# A nanobody interface, one mutation at a time

The target is biogenesis of lysosome-related organelles complex 1 subunit 7 from Nephila pilipes.

Target sequence: MDSDYSDEDMSSSVNEVSAILSRIRDFDVSNVDNEIDHLTHFDKCLEISENLDKFIEVINQFNLTNVDYLNKKKALILELALKCSKKLNALIPSP

Starting nanobody, numbered sequentially along the chain: DVQLVESGGGLVQPGGSLRLSCAASESIFGGSAMAWYRQGPGEQRELVAVITSGGASVYADSVKGRFTISRDNAKNMVYLLMSNLRPEDTAVYYCNRKARPPWGQGTQVTVSS

The predicted pose of the binder on its target:
């Protein structure tokens, strides 16, 4: 018995892209920036840093050529990743 | 075993260029963001650039527009192309998986006339 739900697969793919674009649009840069400023524990800081990296990888898979505000939002998210990486560096002893 | 080997440093005149290389073990490199750091004389180590596993990059303001981080996932290599070098770029440069020991020996970059 063959079951072909290619229409669901295509709809799921469109919904997935739309959900990712909404995540970018709704990402609260100011809230995350404030959270990073108040981090004091290495493990939590690493978790946030890795989550930002994963989000950046998802965003980077998109062609945002004609969506200027999303490109600007991506740049802000990249700066948060840099800030979080600097915070991680401050929480680890020097070599 | 985790191993990081930095190379490509040297003495260069202001305005010059250098390309640093970082060989990382597969256990470090796979799926991880990588970063370059530097530590100048009497200074604390500072982050220079980050590159994600998929190649997205971000730079500290002090090097933006002059330095380029890149990676070759097939060879487990990370690179830092440094252009328009200034005396303030003089430091020992280290690569690492973000914020995780151990650290390599680093590679010395000296920018002097």
């Amino acid at each position: 018995m063959d079951s072909d739900y290619s229409d669901e697969d295509m709809s799921s793919s469109v919904n997935e892209v739309s959900a990712i674009l909404s995540r970018i649009r709704d990402f609260d840069v100011s809230n995350v920036d404030n959270e990073i400023d108040h981090l004091t524990h290495f493990d939590k800081c690493l978790e946030i840093s890795e989550n930002l990296d994963k989000f950046i990888e998802v965003i980077n898979q998109f062609n945002l050529t004609n969506v200027d505000y999303l490109n600007k939002k991506k740049a802000l998210i990249l700066e948060l990743a840099l800030k979080c990486s600097k915070k991680l560096n401050a929480l680890i002893p020097s070599p | 075993d985790v191993q990081l080997v930095e190379s490509g440093g040297g003495l260069v005149q202001p305005g010059g260029s250098l390309r640093l290389s970082c060989a990382a073990s597969e256990s470090i490199f796979g799926g991880s963001a990588m970063a370059w750091y530097r530590q100048g004389p009497g200074e604390q180590r500072e982050l220079v650039a980050v590159i994600t596993s998929g190649g997205a990059s971000v730079y500290a303001d002090s090097v933006k527009g002059r330095f380029t981080i890149s990676r070759d996932n097939a060879k487990n290599m990370v690179y830092l192309l440094m252009s328009n070098l200034r005396p303030e770029d003089t430091a020992v440069y280290y690569c690492n998986r973000k914020a995780r020991p151990p650290w390599g020996q680093g590679t010395q970059v000296t920018v002097s006339s």

Every structure and outcome here is a computed prediction, not a laboratory measurement.

## The CDR2 loop

Q: In the first round, is the binder improved by mutating Thr52 to Trp?

A: It appears so: predicted binding improves greatly. Thr52 contacts only the target's Glu57, with which it forms a hydrogen bond. Trp52 hydrogen-bonds to Asp53 instead and lies against Asp53, Ile56, Glu57, Leu78 and Ala81. Its broad ring and polar NH probably suit this partly hydrophobic, partly acidic patch, outweighing some lost framework contacts with the target's Asn89 and Pro95. This variant becomes the working design.

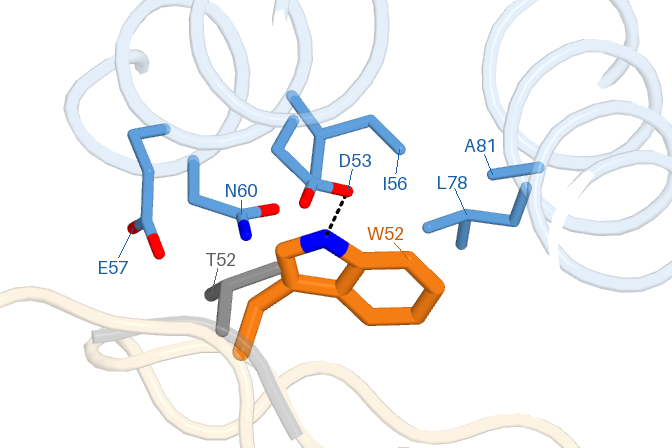
Thr52 to Trp, with the old side chain gray, the new one orange, and target residues Asp53, Ile56, Glu57, Asn60, Leu78 and Ala81 blue. These views use one predicted model apiece and draw its polar contacts as dashes; the text counts only contacts that most of the models share.

Q: Imagine a binder that differs from the working design only by Val58 to Ile. How would its affinity compare?

A: Its predicted affinity is lower. Val58 rests on the target's Leu78 and Leu82; isoleucine keeps both contacts and also reaches Glu79. The extra carbon may crowd a site that valine already fills, so Val58 stays.

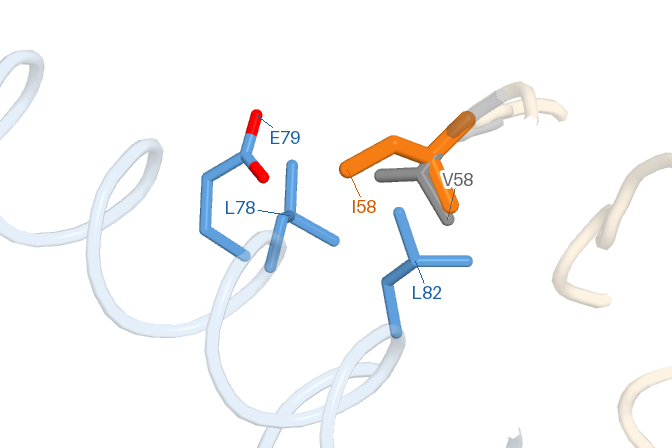
Val58 to Ile, beside target residues Leu78, Glu79 and Leu82.

Q: What is the binding outcome of Ser53 to Arg?

A: A predicted improvement. The binder's Ser53 hydrogen-bonds to the target's Glu57 through both backbone and side chain, while arginine keeps only the backbone bond. These contacts do not explain the gain. Arg53 joins Trp52 in the working design.

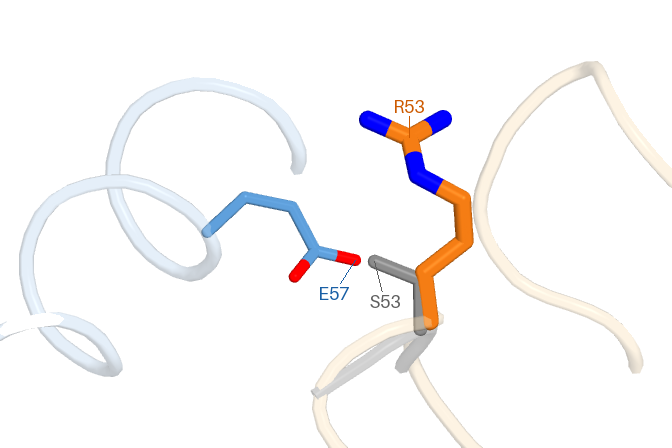
Ser53 to Arg, beside the target's Glu57.

## The CDR1 loop

Q: Does Gly31 to Asn favor or disfavor binding?

A: It is predicted to do neither. Neither residue makes a lasting contact with the target, which is probably why the added polar group matters so little. The working design keeps Gly31.

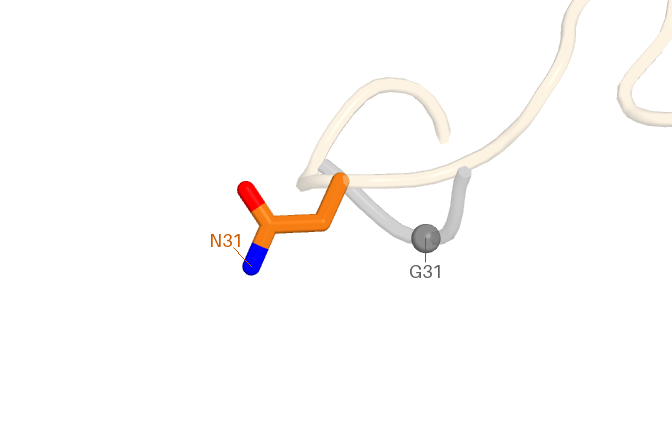
Gly31 to Asn, with no target residue near enough to draw.

Q: Does Ser32 to Leu make the binder stickier?

A: No, it is modelled as about equally sticky. Ser32 only grazes the target's Asp53, whereas leucine settles against Asp53, Lys54 and Glu57, and the binder's Trp52 loses touch with Glu57. A hydrophobic side chain may have little to gain among these charged residues. Ser32 stays.

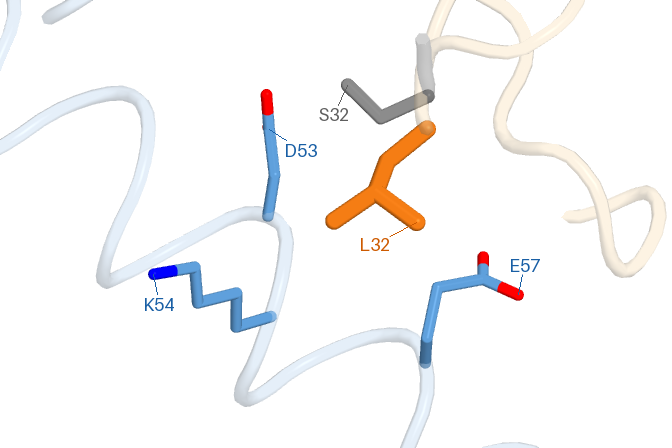
Ser32 to Leu, with target residues Asp53, Lys54 and Glu57.

## CDR3 and CDR2 along the target's helices

Q: Does Arg100 to Lys, in CDR3, weaken or strengthen the association?

A: Neither, according to the prediction. Both side chains lean on the target's Leu46 and form a salt bridge with Glu50, so one long, positive residue seems to stand in for the other. The binder's Ala99 loses contact with the target's Asn89 at no evident cost. The mutation is not carried forward.

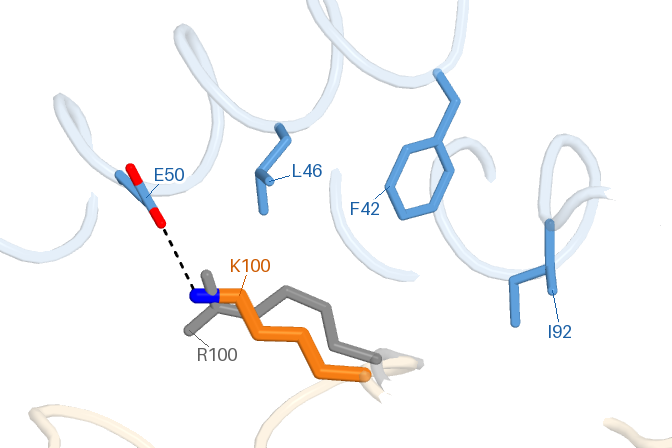
Arg100 to Lys, with target residues Phe42, Leu46, Glu50 and Ile92.

Q: Is the binder improved by Trp52 to Tyr, in CDR2?

A: It appears not; predicted binding worsens. Tyrosine preserves the hydrogen bond to the target's Asp53 and the packing against Asp53, Ile56, Glu57 and Leu78, but no longer reaches Ala81. The smaller ring probably fills the patch less completely, and a new contact between the binder's Ala99 and the target's Leu88 does not compensate. Trp52 stays.

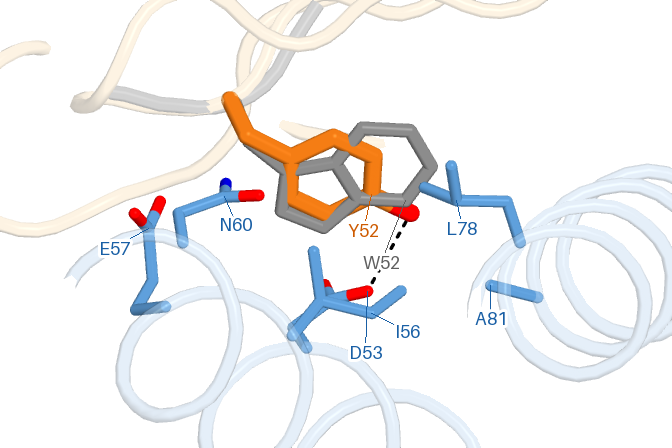
Trp52 to Tyr, with target residues Asp53, Ile56, Glu57, Asn60, Leu78 and Ala81.

Q: Suppose the only change to the working design is Lys98 to Leu, in CDR3. How would affinity compare?

A: It is predicted to be far lower. Lys98 hydrogen-bonds to the target's Ser49 and Ser85 and forms a salt bridge with Asp53. The leucine variant cannot be placed reliably on the target, so its contacts are unknown. Leucine can form none of those polar bonds, a likely reason for the drop. Lys98 is retained.

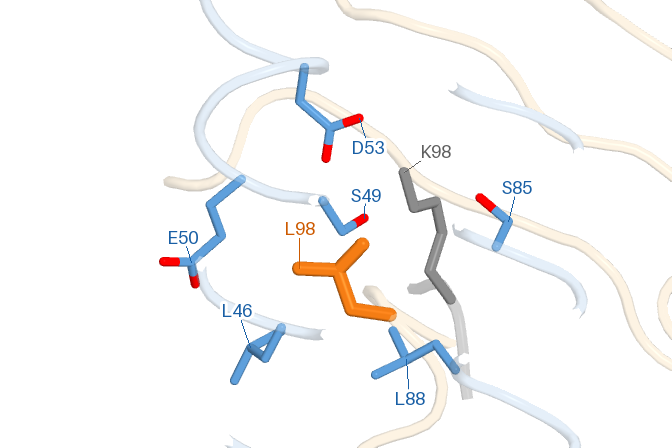
Lys98 to Leu, with target residues Leu46, Ser49, Glu50, Asp53, Ser85 and Leu88.

Q: What happens to binding with Ala99 to Tyr, also in CDR3?

A: A large predicted reduction. Ala99 sits against the target's Asn89 and Ile92. Tyrosine meets Phe42 and Leu88 instead, and the binder's Arg100 comes away from the target's Leu46. The ring may be too bulky for alanine's place, forcing the interface to rearrange. Ala99 stays.

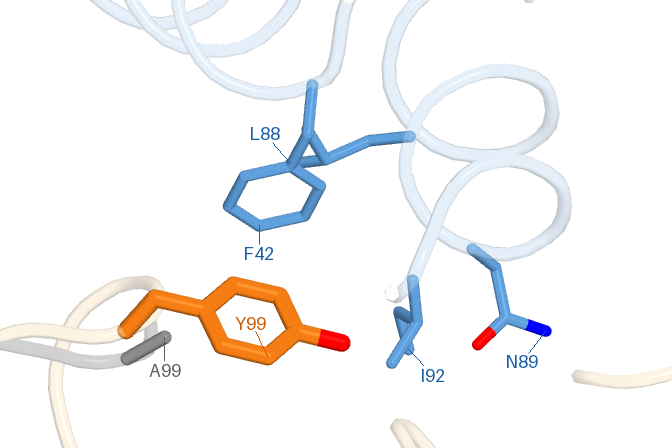
Ala99 to Tyr, with the old binder laid onto the new pose, near target residues Phe42, Leu88, Asn89 and Ile92.

Q: Does Tyr59 to His, in CDR2, favor or disfavor binding?

A: Neither: computed binding is about the same. Both rings merely brush the target's Leu82, suggesting that this position lies at the rim of the interface. The working design is unchanged.

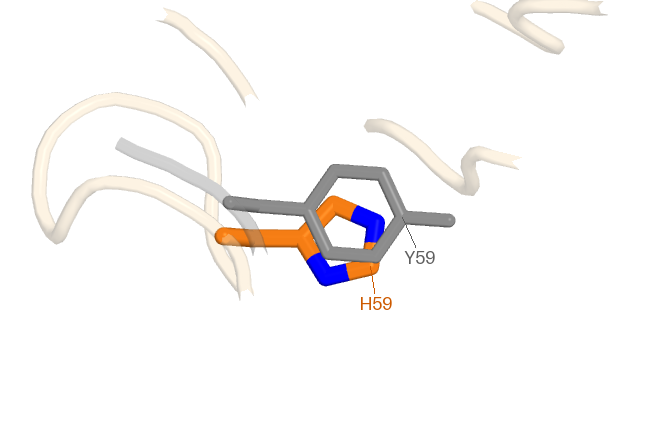
Tyr59 to His, with no target residue close enough to show.

Q: Does Ala99 to Phe, in CDR3, make the binder stickier?

A: No, it is predicted to be far less sticky. Phenylalanine keeps alanine's contacts with the target's Asn89 and Ile92 and adds Phe42, Ser85 and Leu88. However, the binder's framework residues Tyr37 and Leu47 lose their contacts with the target's Asn89 and Lys86, respectively. With or without tyrosine's hydroxyl, a ring here seems to disturb neighboring contacts, which points to bulk as the problem. Ala99 is kept.

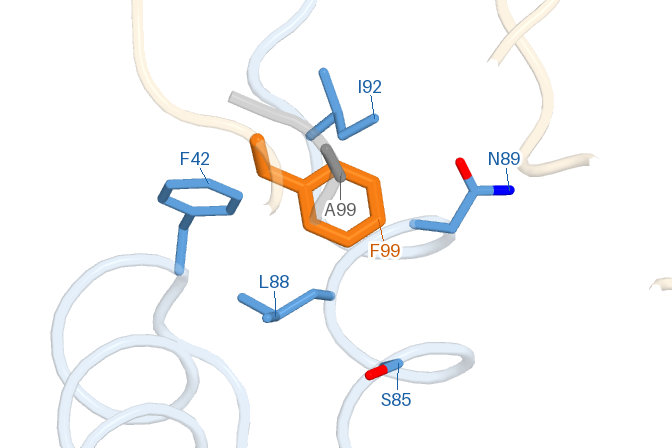
Ala99 to Phe, with target residues Phe42, Ser85, Leu88, Asn89 and Ile92.

Q: Does Tyr59 to Leu, in CDR2, weaken or strengthen the association?

A: It is expected to do neither. Like tyrosine and histidine, leucine only skims the target's Leu82, so an aromatic ring seems unnecessary here. Tyr59 remains.

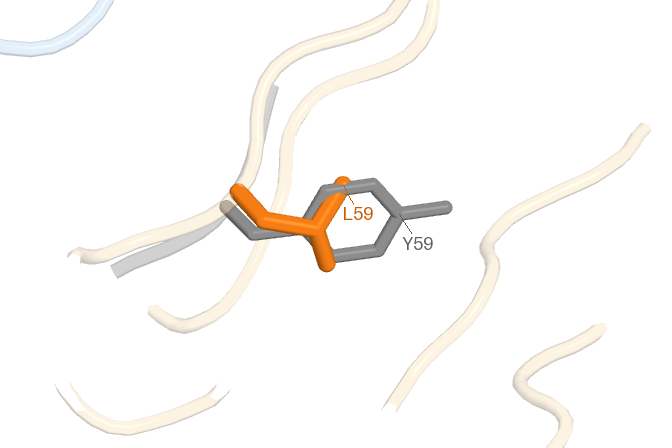
Tyr59 to Leu, with no target residue within drawing range.

Q: Is the binder improved by Lys98 to Glu, in CDR3?

A: It appears not; modelled binding worsens. Glutamate still hydrogen-bonds to the target's Ser49, but loses the bond to Ser85 and puts a negative charge beside Asp53, where lysine makes a salt bridge. The binder's Trp52 and Gly54 also lose contacts with the target's Glu57. Together with the leucine round, this suggests that the site prefers a positive, hydrogen-bonding group. The surviving bond may be why glutamate costs less than leucine. Lys98 stays.

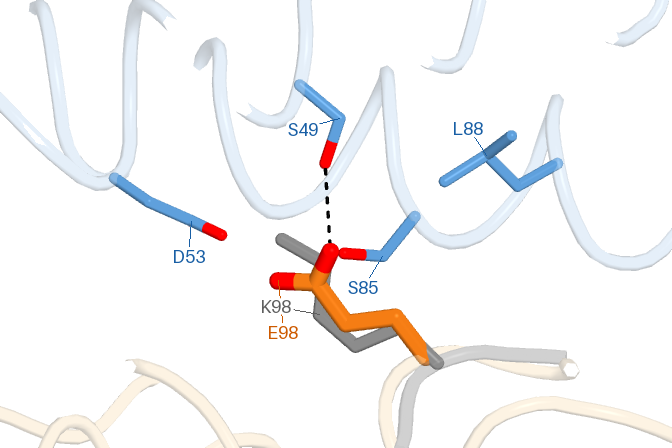
Lys98 to Glu, with target residues Ser49, Asp53, Ser85 and Leu88.

Q: Picture the working design with just Arg53 to Pro, in CDR2. How would its affinity compare?

A: Predicted affinity is roughly unchanged. Proline has no backbone NH to donate, and it rests against the target's Glu57 in place of arginine's hydrogen bond. Elsewhere, the binder's Trp52 loses Glu57 while its Ala99 gains the target's Leu88. Since uncharged proline does about as well, charge is unlikely to be the whole reason for arginine's advantage over serine. Arg53 is kept.

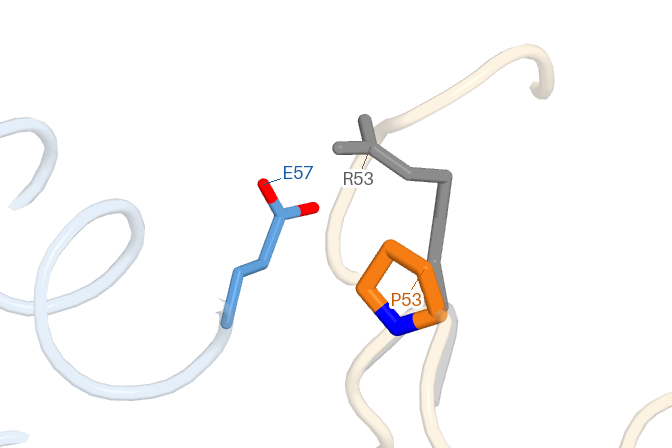
Arg53 to Pro, beside the target's Glu57.

## CDR3 positions 100 and 101

Q: What is the binding outcome of Arg100 to Leu?

A: A predicted improvement. Arginine's contact with the target's Leu46 and salt bridge with Glu50 give way to leucine packing against Phe42. Neighbors take over the old partners: the binder's Arg97 now pairs with Glu50, and its Lys98 lies against Leu46 and Leu88. The gain plausibly comes from adding a hydrophobic contact that neither arginine nor lysine makes, while Glu50 stays paired. Leu100 enters the working design.

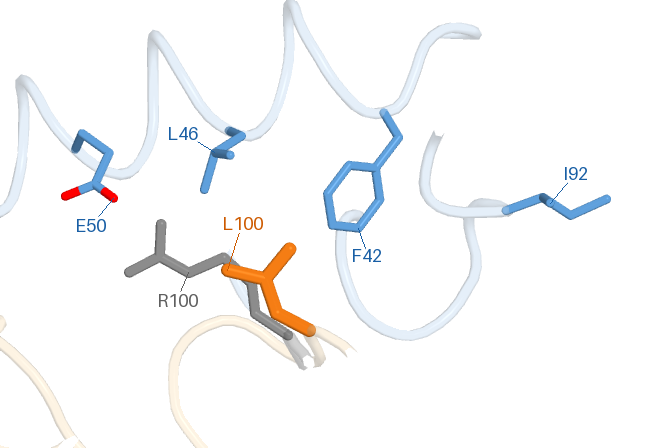
Arg100 to Leu, with target residues Phe42, Leu46, Glu50 and Ile92.

Q: Does Pro101 to Gly favor or disfavor binding?

A: It is predicted to disfavor binding. Pro101 rests on the target's Pro93, whereas glycine holds no stable contact. The binder's Leu100 gains the target's Leu46, but Arg97 loses its salt bridge to Glu50, and Lys98 its packing against Leu46 and Leu88. Rigid proline may hold the loop in a shape that flexible glycine cannot maintain. Pro101 stays.

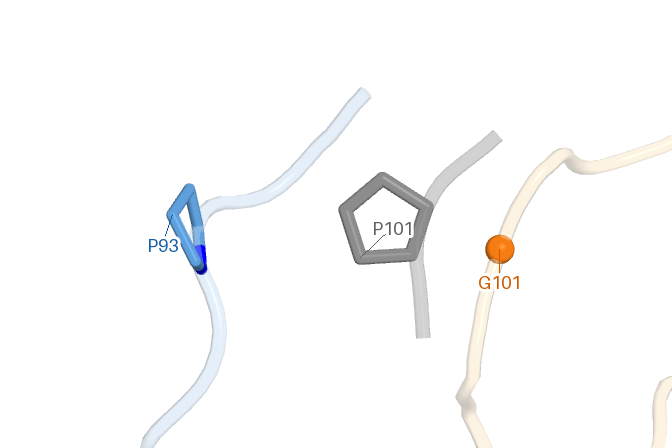
Pro101 to Gly, beside the target's Pro93.

## CDR2 position 56

Q: Does Ala56 to Gly make the binder stickier?

A: No, it is computed to be about equally sticky. Alanine makes only glancing contact with the target's Asn60 and Leu78, and glycine with Leu78 alone. The binder's Gly55 gains a backbone hydrogen bond to Asn60, and its Ser32 meets the target's Glu57 as Trp52 lets go of it. These small shifts may cancel out. Ala56 is kept.

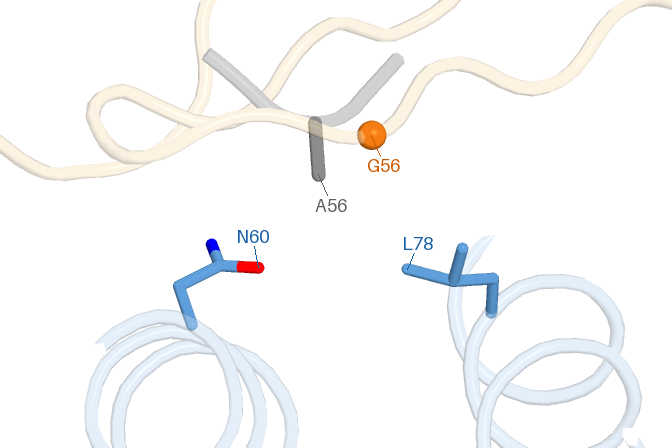
Ala56 to Gly, with target residues Asn60 and Leu78.

## The whole interface

The best design overall combines Thr52 to Trp, Ser53 to Arg and Arg100 to Leu. It is predicted to bind far better than the starting nanobody, and its interface is modelled with confidence.

Final sequence: DVQLVESGGGLVQPGGSLRLSCAASESIFGGSAMAWYRQGPGEQRELVAVIWRGGASVYADSVKGRFTISRDNAKNMVYLLMSNLRPEDTAVYYCNRKALPPWGQGTQVTVSS

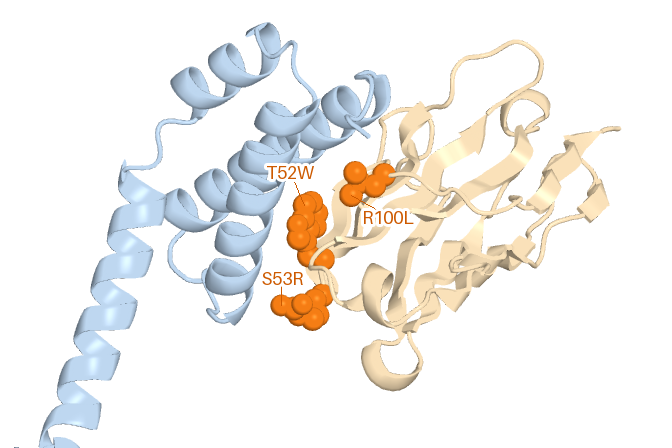
The final complex, with the target pale blue, the binder pale orange and the side chains that differ from the start as orange spheres.

Against this target, the predictions favor a large aromatic residue at binder position 52, tryptophan over tyrosine, to cover the patch around the target's Ile56, Leu78 and Ala81 and hydrogen-bond to Asp53. They also favor lysine at 98, whose positive charge pairs with that same aspartate. Around these anchors, they prefer small alanine at 99, hydrophobic leucine at 100 against the target's Phe42, rigid proline at 101 and compact valine at 58. At binder position 53, arginine beats serine, and proline serves about as well as arginine.

The changes to avoid are aromatic bulk at 99, a hydrophobic or acidic residue at 98, glycine at 101 and isoleucine at 58. The mutations tried at 31, 32, 56 and 59 make little predicted difference. Touching more of the target is not enough: the predictions favor side chains whose size and chemistry match the surface they meet.